Designing a minibinder against a putative pre-16S rRNA nuclease

The target, a putative pre-16S rRNA nuclease from a Gammaproteobacteria bacterium: MITDEASAPTPQIPHGLYLSFDYGERYIGVASGHSQTGTASPAGVINNDSGSVDWAALDKIFQQWQPVGLVVGIPLHMDGSEQALGQHVRGFIKRLAKRYTLPVYPSDERLTTREASSIIRENRRRGKRRKTSKADLDSIAAALILEKWFGTHHEFN

The starting binder, 94 residues long: QSKKEEFIREFLKDLFDDDDDDDDDDFNPDVFKNLFWWASYEFESKAQKHPELFSSKSDAKKYAEKLFNVLSKYKFKSKEEAIEIVVKEILEEQ

The two are predicted to dock like this:
Amino acid sequence: MITDEASAPTPQIPHGLYLSFDYGERYIGVASGHSQTGTASPAGVINNDSGSVDWAALDKIFQQWQPVGLVVGIPLHMDGSEQALGQHVRGFIKRLAKRYTLPVYPSDERLTTREASSIIRENRRRGKRRKTSKADLDSIAAALILEKWFGTHHEFN
Amino acid sequence: QSKKEEFIREFLKDLFDDDDDDDDDDFNPDVFKNLFWWASYEFESKAQKHPELFSSKSDAKKYAEKLFNVLSKYKFKSKEEAIEIVVKEILEEQ
Repeated sequence: MITDEASAPTPQIPHGLYLSFDYGERYIGVASGHSQTGTASPAGVINNDSGSVDWAALDKIFQQWQPVGLVVGIPLHMDGSEQALGQHVRGFIKRLAKRYTLPVYPSDERLTTREASSIIRENRRRGKRRKTSKADLDSIAAALILEKWFGTHHEFN
Repeated sequence: QSKKEEFIREFLKDLFDDDDDDDDDDFNPDVFKNLFWWASYEFESKAQKHPELFSSKSDAKKYAEKLFNVLSKYKFKSKEEAIEIVVKEILEEQ
């Protein structure tokens, strides 16, 4: 039978593994996930000191996961505020693109923060005794960022 | 030059600016194309705050999509070439 040719009226993202980032002043949460499943899991936390990102630690995560694309949660101050955190996120995005030569996709971070809090509450109810550190929250938020992003781009074809 | 052209030109200069750009020898088109999704997102966000230039959220979104498409159409030789081509083509509406 004839090969299927995709009708592509919508933008497509490459199939494969993605890393996502929840950028914070002290920590950057990292998660990994695959576009085929649309699920993501925490993948680590990187030290950050107001823009002094631990790139060597991030390189190790990249070596482990070998992603095809990167997703960064964008701070919710969309009013054009040039706050220091916003400038650091822009610098981080540019450095990611340059250092790893991979596409960098934005994602709306606002809803992810609420959902991260819900997941932490749910984990406590199920009797998981591992205490959630502040760094763990960043990694969980990164996973939520990625899962939400897959939800808006997973429906092509 | 229109005010819309000036807005677009300044946006692209700020987006593509880096601290150590001495000349074009450092330009890597594969690196720049990896920023095009973010460029389109940030353009849409900023354009929505200028109703004097972009009449609606839908209008801002259309220009952001056009910016992405023009950026993706070429393999640029420099940041300056990219800015000039985008400004010319995004404003040459037929």

The site spans a target helix (R90, I93, K94, A97 and K98), nearby strands (I74 and V104 to P106) and adjoining loops. It combines nonpolar surface with positively charged side chains. The binder meets it mainly with its second helix, while the end of its first helix and the following loop reach target K94.

Every structure and outcome here is a computed prediction, and none comes from a binding measurement. Each step makes one or more substitutions in the current lead, the best design so far, and is compared with it.

Step 1. What happens with L15E, K46H and K49Y? Binder L15 hydrogen-bonds through its backbone to target K94, binder K46 sits near the like-charged target R90, and binder K49 touches target D79 and hydrogen-bonds to its backbone. Result: the design is predicted to bind worse and is set aside. E15 forms a salt bridge with target R90, but the bond from position 15 to K94 is gone, and neither H46 nor Y49 keeps a steady contact. The losses may outweigh the new charge pair.

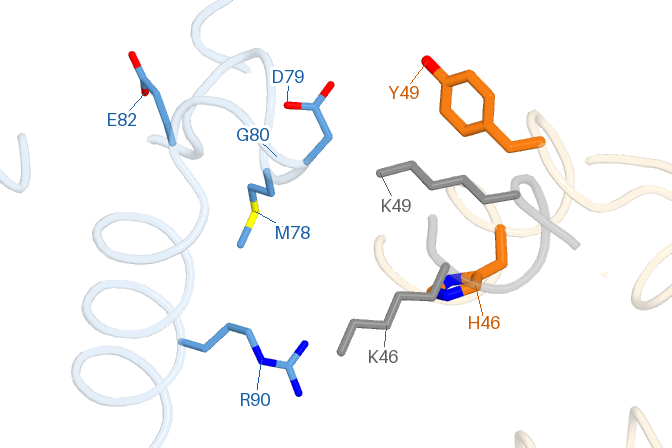
Binder K49Y and K46H near target M78, D79, E82 and R90, with old side chains in gray, new ones in orange and target residues in blue. Only one of the repeated predictions is pictured each time, with dashes for its possible hydrogen bonds; the text counts only contacts that most of the models share.

Step 2. How do D17A, K62R and N69S fare? Binder D17, in the loop, makes a backbone hydrogen bond to target K94, while K62 and N69, on the binder's third helix, have no steady target contact. Result: predicted binding is better, and this becomes the current lead. A17 keeps the backbone bond, and R62 and S69 stay out of the interface. These contacts do not explain the gain, and no single substitution can take the credit.

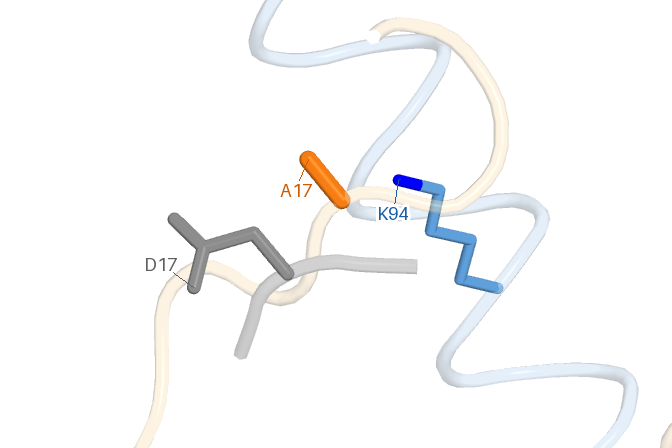
Binder D17A beside target K94.

Step 3. What do V31Y, Y41I and E42I do to the second helix? Binder V31 rests against target K98. Binder Y41 lies against target I74, P106 and D108, hydrogen-bonding to the D108 backbone, and binder E42 grazes target I74, M78 and R90. Result: the variant is predicted to bind far worse. The model cannot place it on the target with confidence. Crowding at 31 or the loss of the ring at 41 could be responsible, but this step cannot separate the three substitutions.

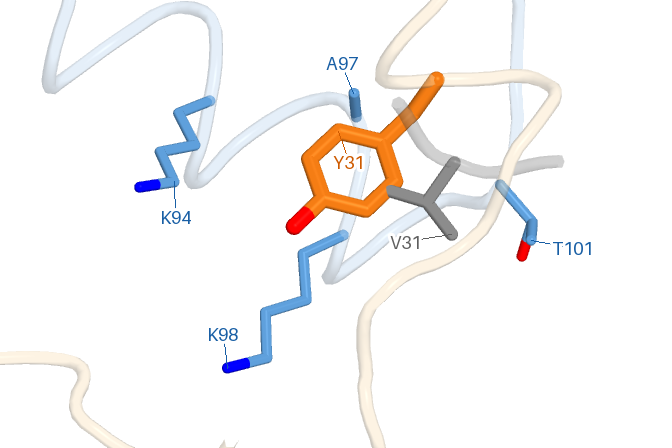
Binder V31Y near target K94, A97, K98 and T101.

Step 4. Does S69K make a difference? Binder S69, on the third helix, has no lasting contact with the target. Result: predicted binding is about the same, so the lead keeps S69. The lysine finds no steady partner either, which is probably why its length and charge matter little.

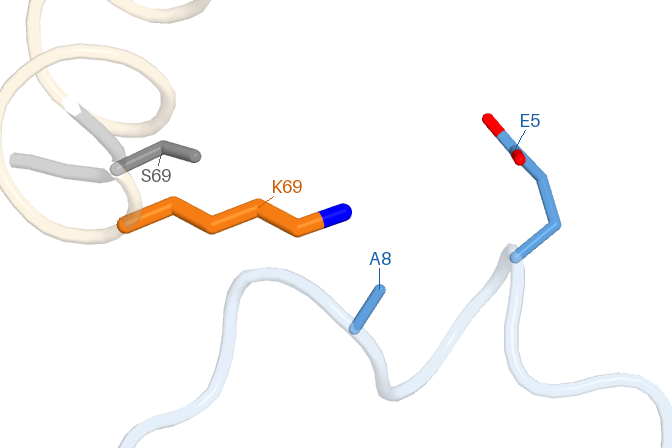
Binder S69K with target E5 and A8.

Step 5. What follows from V31I, K46R and E65P? Binder V31 touches target K98, binder K46 is close to target R90, and binder E65, on the third helix, just brushes target A8. Result: the design is expected to bind about as well, and the lead is unchanged. The binder shifts on the target, and I31 reaches A97 as well as K98. R46 still puts positive charge near target R90, and P65 still only brushes A8. Binder W37 adds a contact with target I13, among other new contacts, but together they bring no clear benefit.

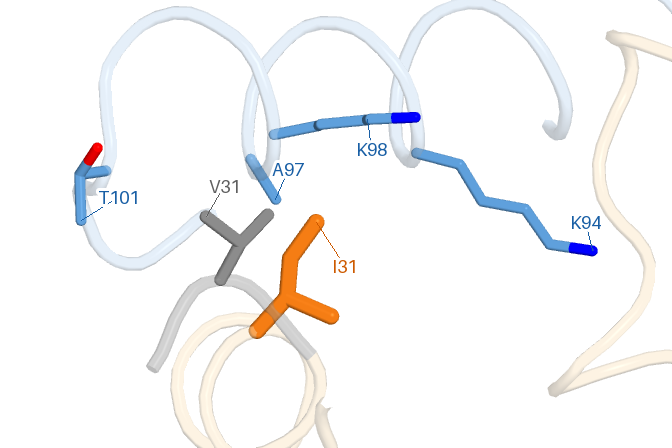
Binder V31I near target K94, A97, K98 and T101.

Step 6. What is the effect of W37S? Binder W37, on the second helix, spreads its large ring system against target P11, P103 and Y105. Result: the design is predicted to bind better and becomes the current lead, carrying W37S along with the step 2 substitutions. S37 touches only target Y105. A smaller side chain may let the helix sit more comfortably against the target strand, though the contacts alone do not show why.

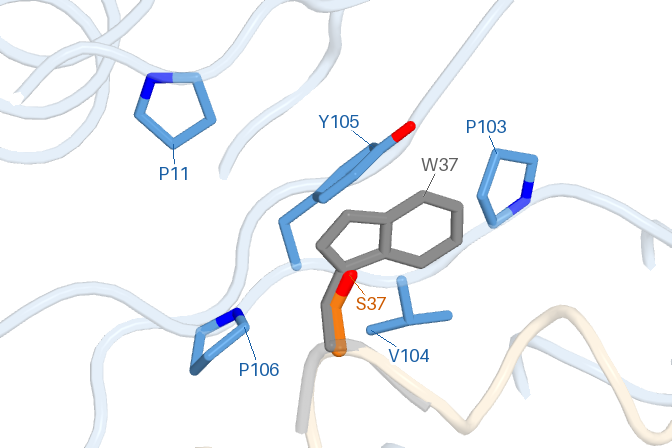
Binder W37S with target P11 and P103 to P106.

Step 7. How does the binder respond to F36Y, K49N and K66S? In the current lead, none of these positions touches the target steadily: F36 and K49 are on the second helix and K66 is on the third. Result: binding is predicted to be far worse. The new residues make no steady contacts either, and binder W38 even gains one with target P106. The interface offers no explanation, so the cause may lie within the binder's own fold.

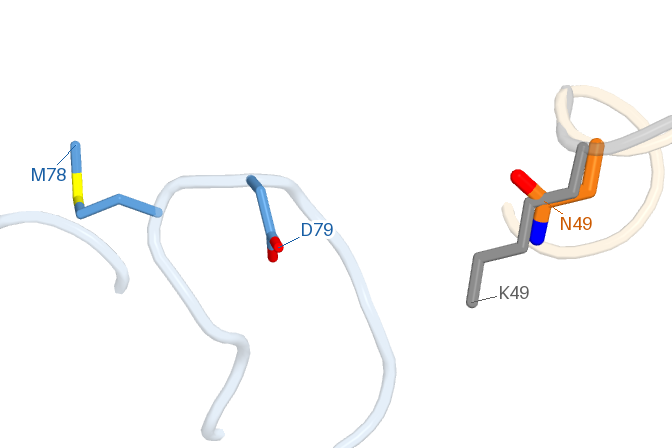
Binder K49N near target M78 and D79.

Step 8. What comes of F16Q, S37L and W38M? Binder F16, on the first helix, grazes target K94, and binder S37 touches target Y105. Binder W38 lies against R90, I93 and K94 on the target helix. Result: the prediction is for far worse binding. No reliable bound arrangement emerges. A flexible methionine may cover that helix poorly compared with tryptophan's broad rings, but the other two substitutions could also contribute.

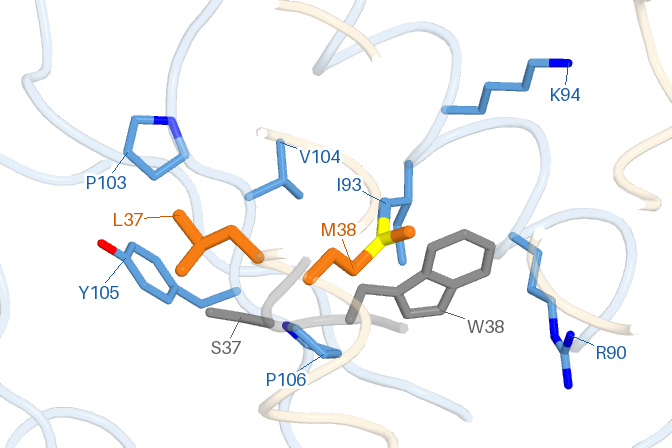
Binder W38M and S37L with target R90, I93, K94 and P103 to P106.

Step 9. What does Y41I do by itself? Binder Y41 sets its ring against I74 and P106, nonpolar residues on the target's strands. Result: this design is predicted to bind far worse. It has no dependable position on the target. Isoleucine is hydrophobic too, but it is shorter and branches near the backbone, so it probably cannot cover the same surface. Y41I alone could account for the outcome of step 3.

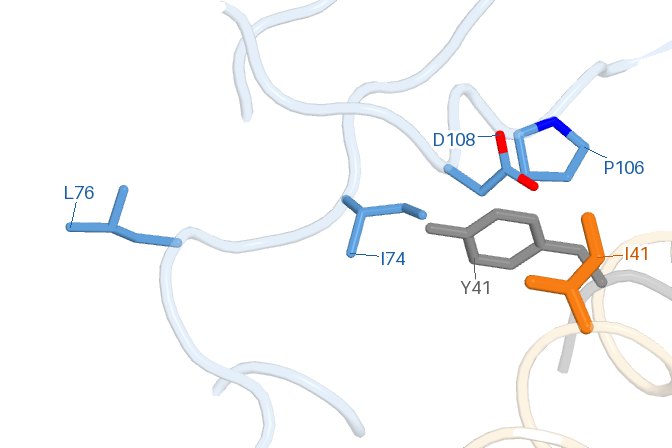
Binder Y41I near target I74, L76, P106 and D108.

Step 10. And F36Y on its own? Binder F36 belongs to the second helix but makes no steady target contact. Result: predicted binding gets worse. Y36 also stays off the target, while binder W38 again picks up target P106. The added hydroxyl may disturb the binder's own packing, although the contacts cannot confirm that. The drop is smaller than in step 7, suggesting that K49N or K66S also played a part there.

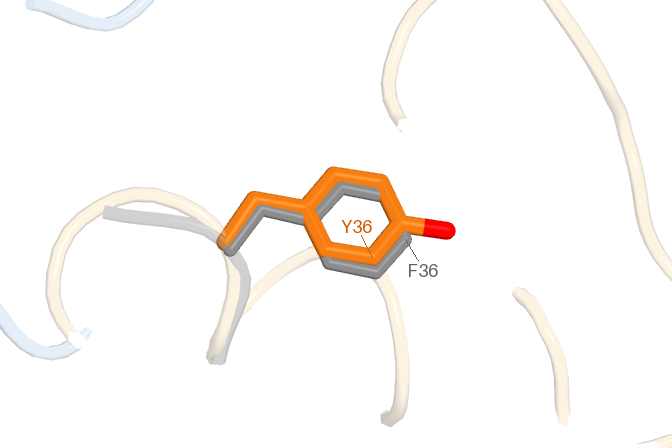
Binder F36Y, with no target residue close enough to be drawn.

Step 11. Where do L15G, S37E and Y41Q take the design? Binder L15 makes its backbone bond to target K94, binder S37 meets target Y105, and binder Y41 covers target I74 and P106. Result: the binder is expected to bind far worse. Its placement on the target becomes uncertain. Trading the ring at 41 for a polar amide is a likely cause, given step 9, though glycine could also loosen the first helix and glutamate may fit poorly at 37.

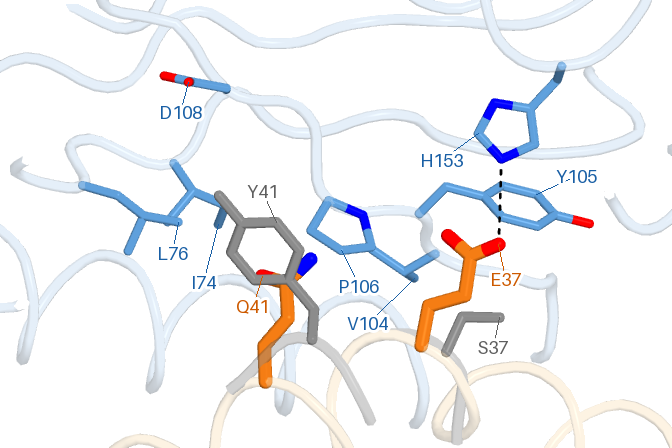
Binder Y41Q and S37E with target I74, L76, V104 to P106 and D108.

Step 12. How does W38Y compare? Binder W38 contacts target I93 along with R90 and K94, whose long side chains offer nonpolar surface beneath their charged tips. Result: the tyrosine version is predicted to bind worse. Y38 keeps target R90 and I93 but loses K94. A single ring seems too small to span the patch that tryptophan covers.

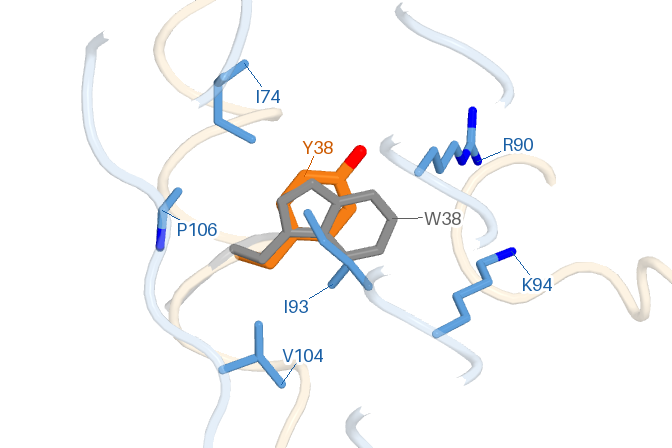
Binder W38Y with target I74, R90, I93, K94, V104 and P106.

Step 13. What about Y41F? Binder Y41 lies against target I74 and P106, and this substitution removes only its hydroxyl. Result: predicted binding is essentially unchanged, and the lead keeps Y41. F41 holds both contacts and also touches target D108. Taken with step 9, this suggests that the aromatic ring matters and the hydroxyl is dispensable.

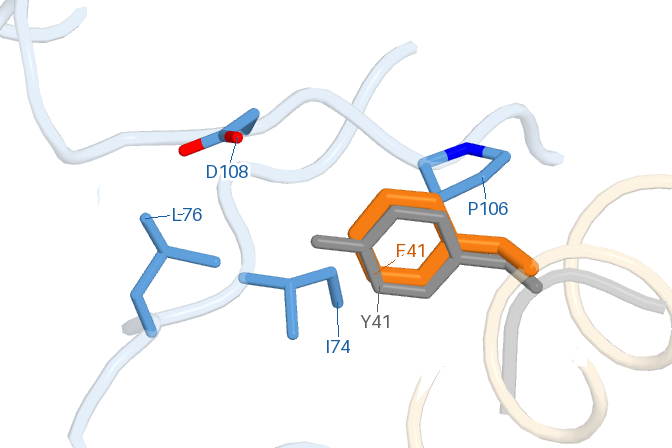
Binder Y41F near target I74, L76, P106 and D108.

Step 14. What changes with D14M? In the current lead, D14 on the binder's first helix forms a salt bridge with target R90. Result: the variant is predicted to bind worse. M14 leans against R90 and makes a backbone hydrogen bond to target K94, while binder D20 gains a salt bridge with target K98. These additions apparently do not make up for losing the negative charge beside R90.

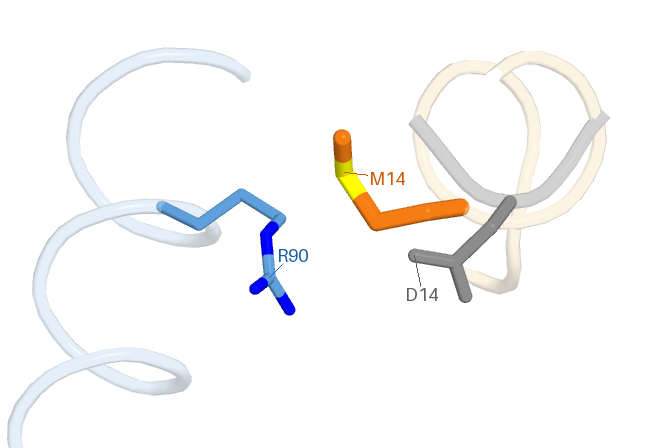
Binder D14M beside target R90.

Step 15. How do D25S, L35A and K61Q play out? Binder L35, on the second helix, nestles against target I93 and A97. Binder D25, in the loop, and K61, on the third helix, have no steady target contact. Result: modelled binding is far worse. A35 only skims target I93, A97 and V104, and binder N34 gives up target P103 while gaining A97 and T101. S25 and Q61 remain off the target. Lost hydrophobic packing at 35 is the likeliest reason, though L35A is not tested alone.

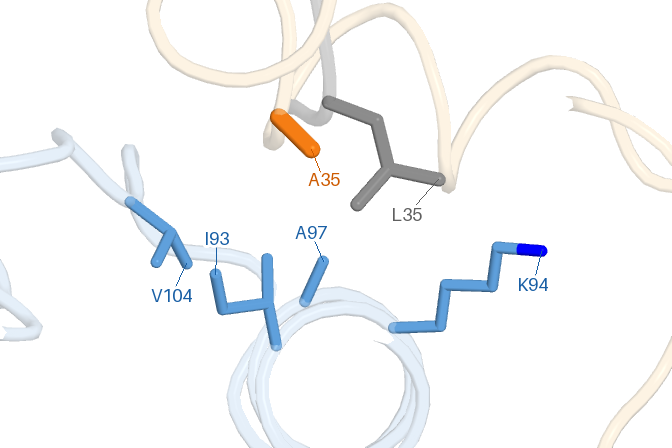
Binder L35A with target I93, K94, A97 and V104.

Step 16. What happens with D14Q, D21E and Y41I? Binder D14 pairs with target R90, binder D21 sits in the loop without a steady target contact, and binder Y41 rests on target I74 and P106. Result: the design is predicted to bind far worse. The model settles on no trustworthy complex. Y41I did the same alone, so this says little about the other two substitutions.

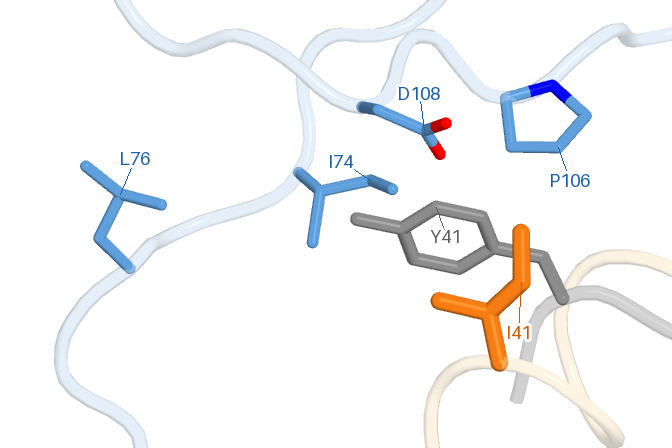
Binder Y41I with target I74, L76, P106 and D108.

The best design overall is the lead from step 6, carrying D17A, W37S, K62R and N69S. It is predicted to bind far better than the starting binder, and its interface is modelled with confidence.

Its sequence: QSKKEEFIREFLKDLFADDDDDDDDDFNPDVFKNLFSWASYEFESKAQKHPELFSSKSDAKRYAEKLFSVLSKYKFKSKEEAIEIVVKEILEEQ

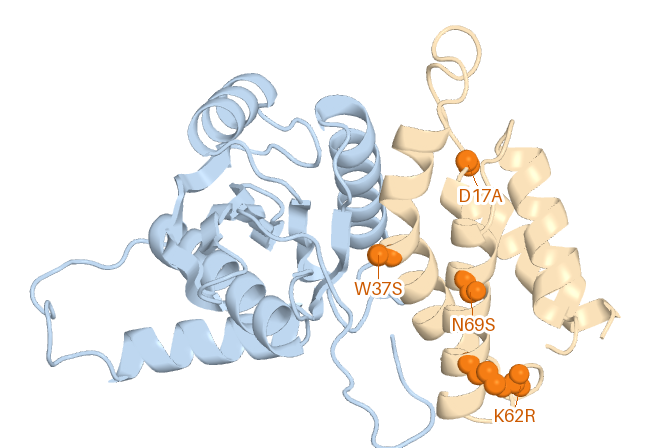
The whole final complex, with the target in pale blue, the binder in pale orange and the side chains that differ from the start as orange spheres.

What does this target want from a binder? The predictions favor nonpolar side chains of the right shape along the binder's second helix. Position 41 calls for an aromatic ring, tyrosine or phenylalanine, over target I74 and P106. Position 38 does better with tryptophan than tyrosine across target R90, I93 and K94. Leucine at 35 appears to suit target I93 and A97, though that evidence comes from a combined change. Beside target Y105, position 37 does better with a small serine than with tryptophan.

Around this core, the predictions favor aspartate at binder position 14 to pair with target R90. The best design also keeps backbone hydrogen bonds from binder L15 and A17 to target K94, a backbone-to-backbone bond from binder N34 to target V104, and binder V31 against target K98.

The predictions argue against removing the ring at 41, shrinking 38 or probably 35, and replacing the acid at 14 with methionine. They also favor keeping binder F36 over tyrosine, even though it makes no steady contact with the target.